Substitutions in a nanobody against an SMI1/KNR4 family protein

The starting design is a nanobody (VHH) set against a mostly helical surface of an SMI1/KNR4 family protein from unclassified Prevotellaceae. All structures and binding effects here are computed, not measured: a model predicts each complex and rates its interface.

Target: MISLDRINKLKENGWWYDTPSEEYISALRELGIDPNSAIGQFYIHAEDGPTFTSKGVVLYHICWFLLFSTYELDMLRASDGLGLPKEFIPLDSFEGEVGFFYNKQTEEVFQFSLNRSTENTTQLAIIAKWDTFNLFLDWYL

Starting nanobody: QVQLQESGGGLVQAGGSLRLSCAASGNTDSIDRVGWYRQAPGKEREFVAAIRRNGRANYADSVKGRFTISRDNAKNTVYLQMNSLKPEDTAVYYCASGFGQYWGQGTQVTVSS

Structure prediction before any mutation:
């Protein structure tokens, strides 16, 4: 669940709608996201996409990408391109080989980078981690 | 908990037609969007077409007007009718559901000139 303080911040920015979208709810359920979770509540109440920008960080409105884009290719990149377990879902386009990922099982958020500065070795590095989606939102907003 | 099986691939002459099928089994009640993707040798997998349970479909620009996606909800099967095939359509075709959580093993389509 998202705290009242976070909801008020979203309303002040114009990013919170009181009536959630049924299409967004259905899409999240198909992705395996509980609409009552913090991430679920954020996206089903968020303004229409395609993206959010805060502090210079661009994130998908994932429900918009689930309905109107090819989110399957972002999922394929995460699993096949980056070797992430299936419970990780992308929160952005991984532009610049850096991006945010949500773990559906733990509710953790990670920022990963492909580290190209380490002697032509390509590996995924943890840049940042948040123990919950609510903590990630505190950082992002 | 969803299994996907593609079928209907094969060898066809340029200008010809094929129909691919994607049969879903397991926990299919939650499936809304089913998509077709393709991968040619040495290329990244690319979007072809997708359809939702309500029948709304969308297509990649490269196949608009030639390919038609449809579904039979009673059979849990999605079809891709491919007309006016070109050698550039040669690829392994995959179906996907759950927004990329479930993928079939693929079916080969080869279009000869």
């Amino acid at each position: 669940m998202i705290s009242l303080d976070r909801i008020n911040k979203l309303k002040e920015n114009g990013w919170w709608y009181d009536t959630p979208s049924e299409e967004y709810i259905s899409a999240l359920r198909e992705l395996g996201i509980d609409p009552n979770s913090a991430i679920g509540q954020f996206y089903i109440h968020a303004e229409d996409g395609p993206t959010f920008t805060s502090k210079g960080v661009v994130l998908y409105h994932i429900c918009w990408f689930l309905l109107f884009s090819t989110y399957e290719l972002d999922m394929l990149r995460a699993s096949d391109g980056l070797g992430l377990p299936k419970e990780f879902i992308p929160l952005d386009s991984f532009e610049g080989e850096v991006g945010f990922f949500y773990n559906k099982q733990t509710e953790e958020v990670f920022q990963f980078s492909l580290n190209r500065s380490t002697e032509n070795t390509t590996q995924l590095a943890i840049i940042a981690k948040w123990d919950t989606f609510n903590l990630f939102l505190d950082w992002y907003l | 908990q969803v299994q996907l099986q593609e079928s209907g691939g094969g060898l066809v002459q340029a200008g010809g037609s094929l129909r691919l099928s994607c049969a879903a089994s397991g926990n299919t009640d939650s499936i809304d969007r089913v998509g077709w993707y393709r991968q040619a040798p040495g290329k990244e997998r690319e979007f072809v077409a997708a359809i939702r349970r309500n029948g709304r479909a969308n297509y990649a620009d490269s196949v608009k007007g030639r390919f038609t996606i449809s579904r039979d909800n009673a059979k849990n099967t999605v079809y891709l009718q491919m007309n006016s095939l070109k050698p550039e359509d040669t690829a392994v075709y995959y179906c996907a559901s759950g927004f990329g959580q479930y993928w079939g093993q693929g079916t080969q389509v080869t279009v000869s000139s």

Numbering is sequential along each chain, with no antibody scheme. In the binder's CDR1, Asp32 and Arg33 hydrogen-bond through their backbones to target Glu30, and Arg33 forms a salt bridge with target Glu72. CDR2's Arg52 pairs with target Glu23, while CDR3's Phe99 and Gln101 lie against target Leu31 and nearby residues. Framework residues Tyr37, Arg45, Phe47 and Trp103 cover target Thr70, Glu72, Leu73 and Leu76.

Each candidate makes substitutions in the incumbent, the best binder so far, and is compared with it.

Problem 1. Binder Phe99 rests on target Ala27, Glu30, Leu31 and Leu66. Binder Gln101 hydrogen-bonds to target Lys104 and the backbone of Glu30 and Leu31. What do F99Y and Q101E do together?

Solution. The candidate ranks lower, with no reliable pose to inspect. Tyrosine adds a hydroxyl near nonpolar groups, and glutamate lacks glutamine's hydrogen-bond donor. Either might be responsible.

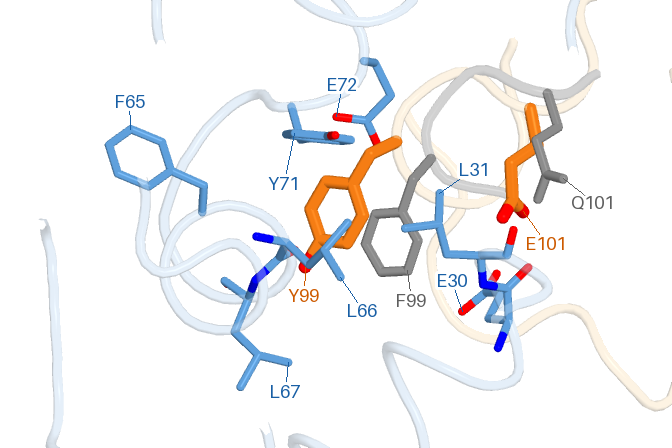
F99Y and Q101E overlaid on the earlier pose, with old side chains gray, new ones orange and target residues, including Glu30, Leu31 and Leu66, blue. In every panel, a dashed line is a polar contact in that particular model; only those that persist from model to model count as bonds in the text.

Problem 2. Binder Ala57 has no lasting target contact, Gly98 grazes target Glu30 and Leu31, and binder Gln101 bonds to their backbone. How do A57T, G98S and Q101R fare?

Solution. This combination is predicted to bind more weakly, and its placement is uncertain. Arginine near target Lys104 could be repelled, but the three effects cannot be separated.

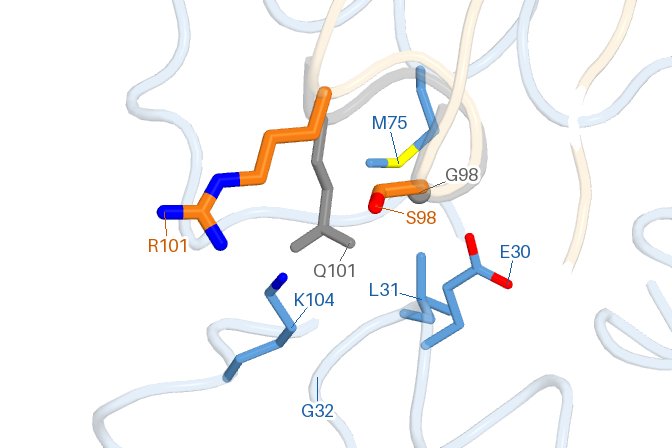
Q101R and G98S beside target Glu30, Leu31 and Lys104.

Problem 3. Binder Arg33 pairs with target Glu72, binder Arg56 brushes target Glu23, and binder Phe99 covers target Leu31 and Leu66. What follows from R33K, R56I and F99E?

Solution. The candidate is inferior by the score and has no dependable pose. Placing a carboxylate among the target's leucines, near its Glu30, is one plausible cost.

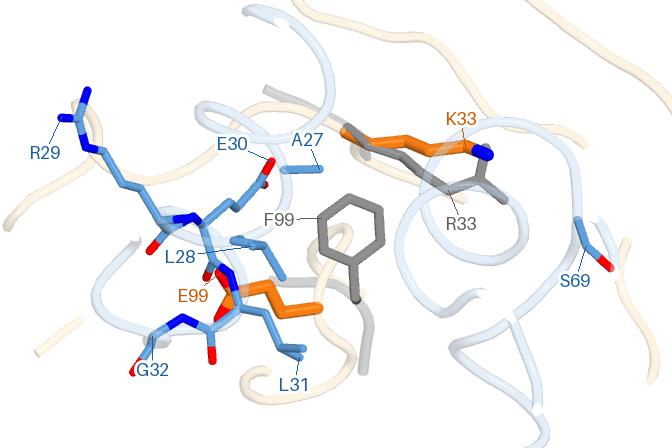
F99E and R33K overlaid on the earlier pose, near target Ala27, Glu30 and Leu31.

Problem 4. Binder Gln101 leans on target Leu31, bonding to its backbone, that of Glu30, and Lys104. What does Q101S do alone?

Solution. It ranks lower, and the model cannot place it with confidence. Serine is probably too short to span the partners that glutamine's amide reaches.

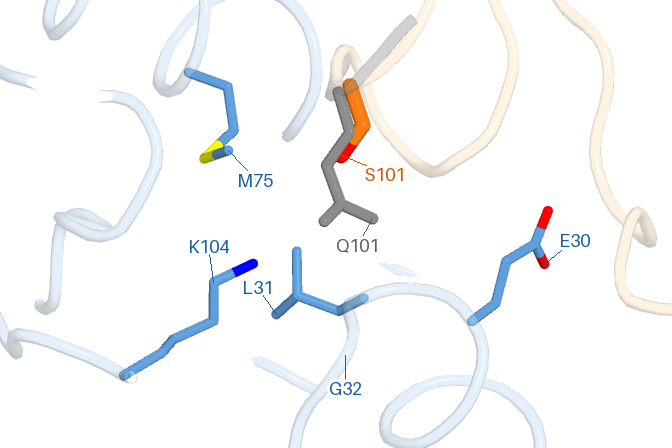
Q101S beside target Glu30, Leu31 and Lys104.

Problem 5. Binder Arg33 and Arg52 form salt bridges with target Glu72 and Glu23, respectively, and binder Arg56 skims the latter. What about R33Q, R52F and R56A?

Solution. Predicted binding is weaker, and the new contacts are unresolved. Losing three positive charges may suit this acidic surface poorly, though no single substitution can be blamed.

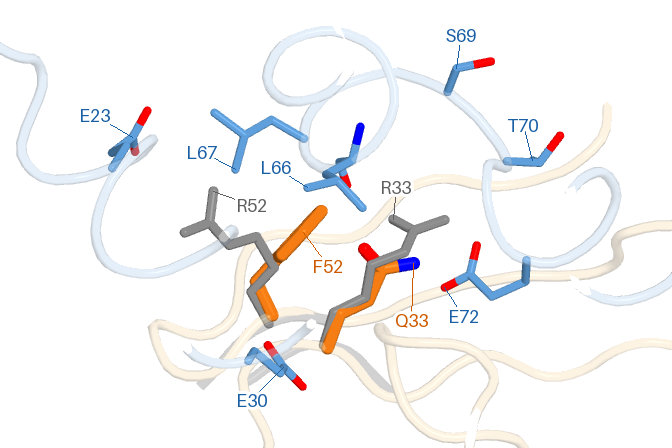
R52F and R33Q overlaid on the earlier pose, near target Glu23, Glu30 and Glu72.

Problem 6. Binder Gly98 makes only glancing contact with target Glu30 and Leu31. How does G98S fare alone?

Solution. It ranks far higher and becomes the incumbent. Ser98 still only grazes those residues, but binder Tyr37 gains contact with target Thr70, and binder Arg45 with target Leu73. Serine may restrict the loop and adjust how the framework sits; the local contacts do not explain the gain. Candidate 2 thus contained a substitution that is favorable alone.

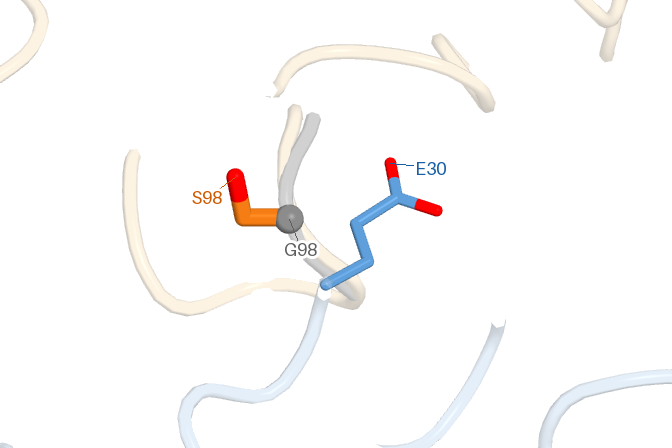
G98S beside target Glu30.

Problem 7. Binder Phe99 still lies on target Ala27, Glu30, Leu31 and Leu66. What is the effect of F99L?

Solution. The candidate is predicted to bind far more weakly and lacks a trustworthy pose. Leucine is also hydrophobic, so the ring's size or flat shape probably matters.

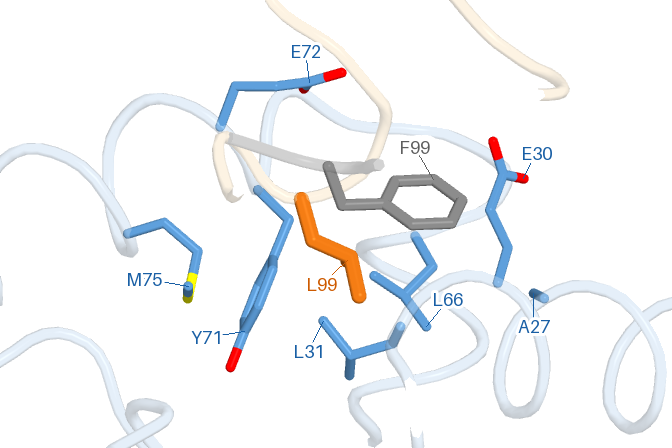
F99L overlaid on the earlier pose, near target Ala27, Leu31 and Leu66.

Problem 8. Binder Arg52 now just brushes target Leu66 and Leu67. Binder Phe99 covers target Leu31 and Leu66, and binder Gly100 skims target Glu72 and Met75. What do R52S, F99M and G100L yield?

Solution. The result is far inferior by the score, with its placement unsettled. Losing the ring or crowding the adjacent position could each contribute.

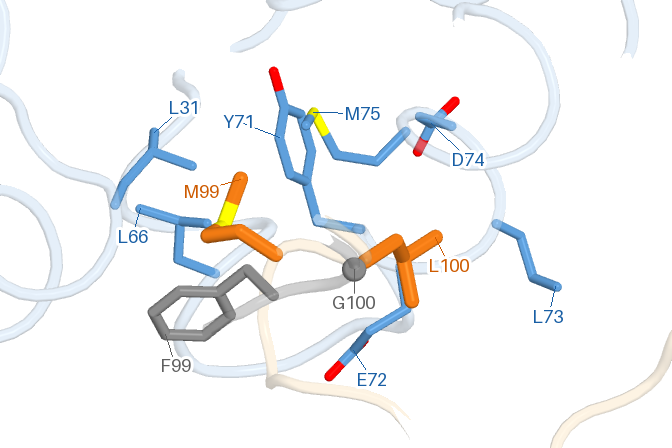
F99M and G100L overlaid on the earlier pose, near target Leu31, Glu72 and Met75.

Problem 9. Binder Asn58, in CDR2, has no persistent contact with the target. What does N58E do?

Solution. The candidate is predicted to bind more tightly, so the incumbent now carries N58E and G98S. Glu58 makes no steady contact either, leaving the gain unexplained.

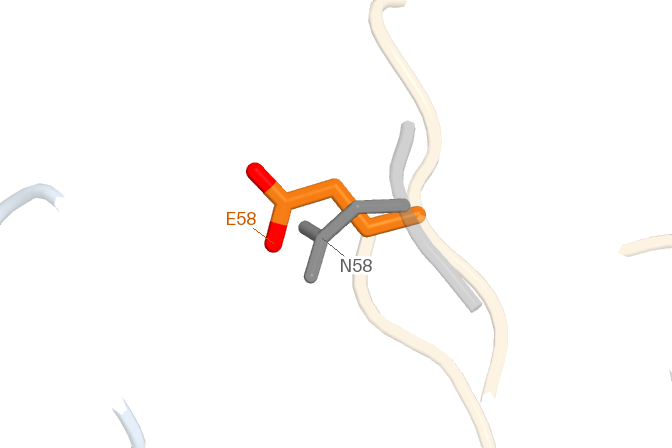
N58E, with no target residue close enough to draw.

Problem 10. Binder Phe99 meets target Ala27, Glu30, Leu31 and Leu66. How does F99T compare?

Solution. It ranks far lower, and no convincing pose emerges. Small, polar threonine presumably cannot cover this largely nonpolar patch.

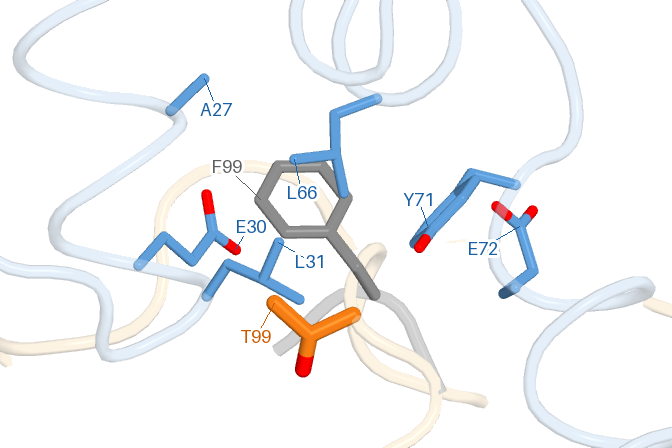
F99T beside target Ala27, Leu31 and Leu66.

Problem 11. Binder Ile31 grazes target Glu30, binder Arg52 grazes target Leu66 and Leu67, and binder Phe99 covers the target's Leu31 patch. What comes of I31V, R52D and F99W?

Solution. Predicted binding is far weaker, and the pose is unreliable. Tryptophan may be too bulky, or aspartate unwelcome near the target's acidic residues.

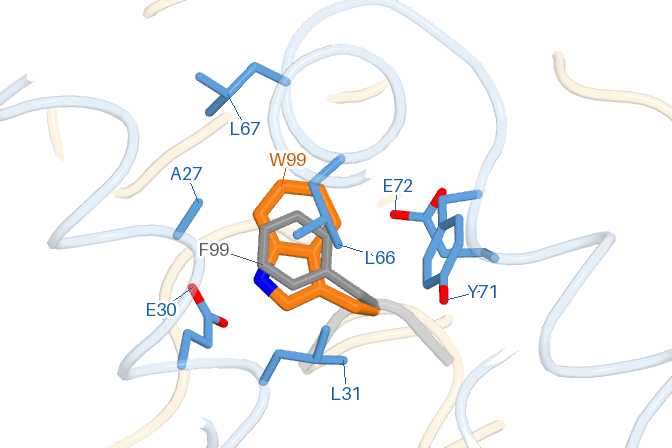
F99W beside target Glu30, Leu31 and Leu66.

Problem 12. Binder Ser30 and Ala96 lightly touch target Glu30 and Glu72, respectively, while binder Phe99 sits on target Leu31 and Leu66. How do S30G, A96Y and F99Y perform?

Solution. The candidate ranks far lower and cannot be placed reliably. Either tyrosine might crowd the interface, although neither is tested alone.

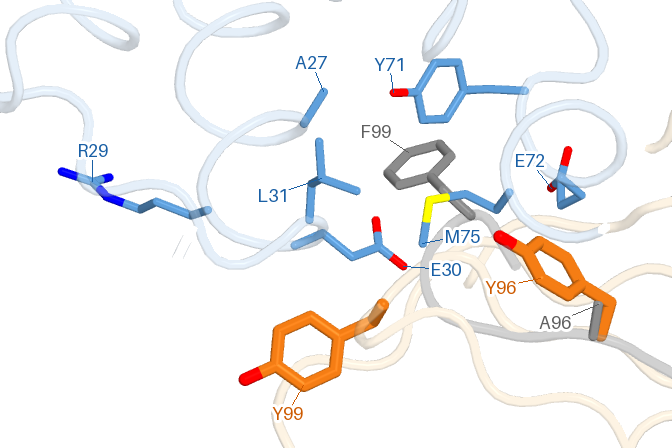
F99Y and A96Y overlaid on the earlier pose, near target Glu30, Leu31 and Glu72.

Problem 13. Binder Ser30 and Ser98 both brush target Glu30, and the latter also brushes target Leu31. What happens with S30G and S98G?

Solution. The pair is superior by the score, giving an incumbent with S30G and N58E and glycine restored at 98. The light contacts are unchanged and offer no explanation. Since serine at 98 helped earlier, S30G may outweigh its loss, or its value may depend on the surrounding sequence.

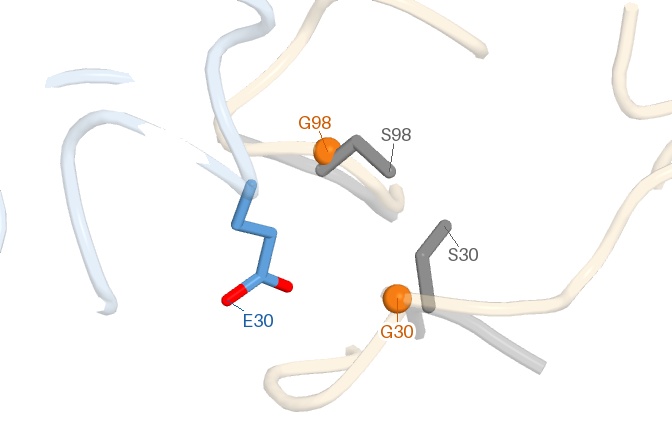
S98G and S30G beside target Glu30.

Problem 14. Binder Phe99 remains against target Ala27, Glu30, Leu31 and Leu66. What does F99H do?

Solution. The candidate is predicted to bind far more weakly, with no secure pose. Histidine is aromatic but smaller and more polar, suggesting that a ring alone is insufficient.

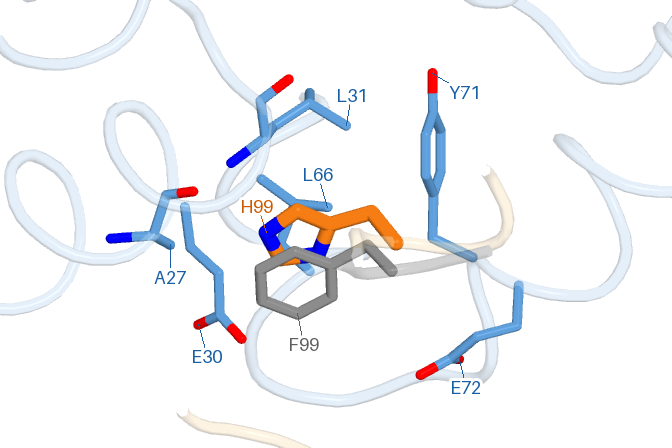
F99H overlaid on the earlier pose, near target Ala27, Leu31 and Leu66.

Problem 15. Binder Gly98 again skims target Glu30 and Leu31. How does G98A fare?

Solution. It ranks about the same, so the incumbent stays. Ala98 only grazes target Glu30. Hydrogen bonds appear from binder Arg33 to the backbone of target Ser69, and from binder Gln101's backbone to target Lys86. The methyl group seems tolerated, but added contacts need not raise the ranking.

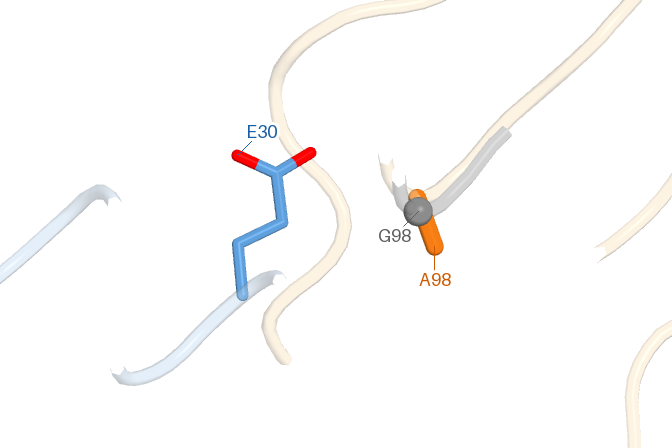
G98A beside target Glu30.

Problem 16. Binder Ile31 and Gly98 make marginal contact with target Glu30, as binder Arg52 does with target Leu66 and Leu67. What results from I31Y, R52W and G98S?

Solution. The candidate ranks higher and becomes the incumbent. Trp52 lies against target Ala27, Glu30, Leu66 and Leu67 and hydrogen-bonds to Leu66's backbone. Target Glu30 bonds to binder Tyr31's backbone, and through both side chain and backbone to binder Ser98. Binder Arg33 gains a bond to target Ser69's backbone. Tryptophan's broad face and ring NH plausibly suit this site, but the credit belongs to the set.

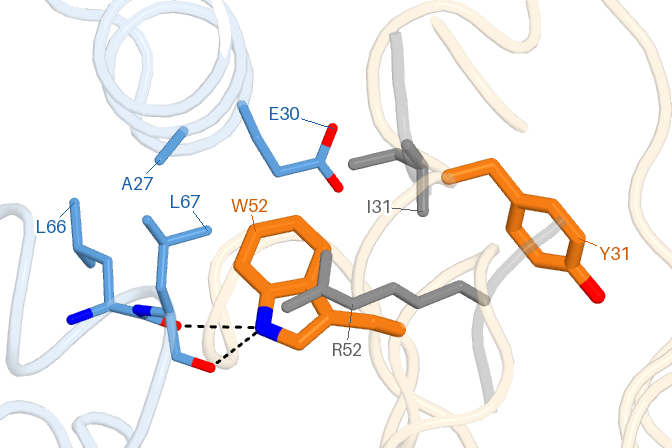
R52W and I31Y beside target Ala27, Glu30, Leu66 and Leu67.

Problem 17. Binder Asp29 grazes target Glu30, which binder Asp32 presses against and bonds to through its backbone, despite their like charges. Binder Phe99 now contacts target Glu30, Leu31, Leu66, Tyr71 and Glu72. What do D29Y, D32Y and F99L do?

Solution. The candidate is far inferior by the score, and its pose is uncertain. F99L was damaging alone and may mask any relief of charge repulsion.

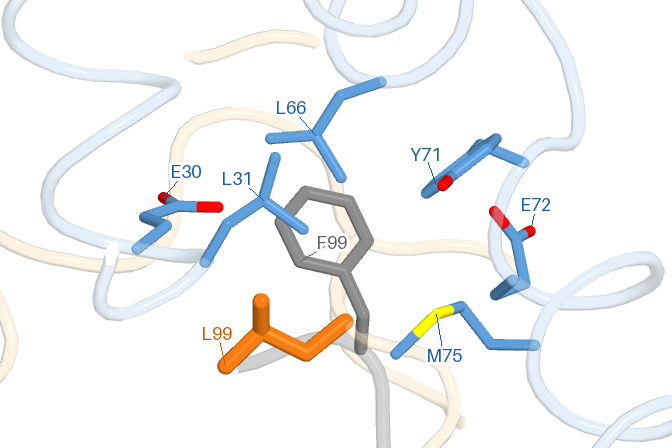
F99L beside target Leu31, Leu66 and Tyr71.

The best design is candidate 16, which carries S30G, I31Y, R52W, N58E and G98S. It ranks far higher than the start, and its interface is confidently predicted.

Final nanobody: QVQLQESGGGLVQAGGSLRLSCAASGNTDGYDRVGWYRQAPGKEREFVAAIWRNGRAEYADSVKGRFTISRDNAKNTVYLQMNSLKPEDTAVYYCASSFGQYWGQGTQVTVSS

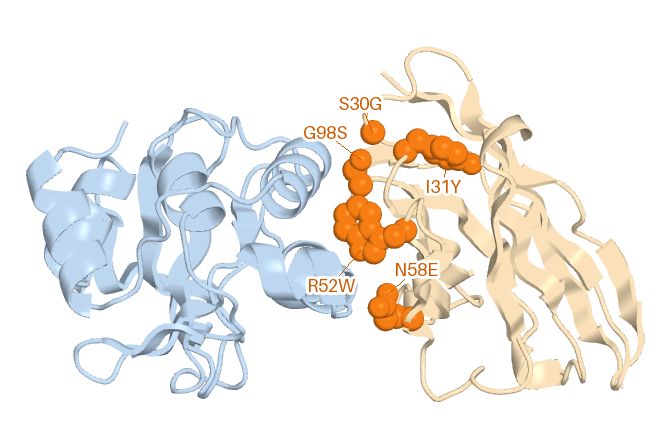
The final complex, with the target pale blue, the binder pale orange and side chains that differ from the start as orange spheres.

The predictions favor a binder that covers the target's Leu31, Leu66 and Leu67 with nonpolar rings and surrounds its Glu30 with hydrogen bonds. The clearest preference is phenylalanine at binder position 99, while 101 appears to want glutamine's long, neutral amide. Binder Trp52, Tyr31 and Ser98 are favored as a group. In the final model, binder Arg33 and Arg45 supply positive partners for target Glu72 and Asp80, binder Arg56 bonds to target Leu67's backbone, and framework Tyr37 and Phe47 lay rings around target Glu72. Binder Gly30 and Glu58 are retained without a clear structural explanation.

The predictions disfavor leucine, threonine or histidine at binder position 99 and serine at 101. Other replacements at those positions, and replacements of Arg33, rank lower too, but they appear only in combinations, so the case against each is less certain.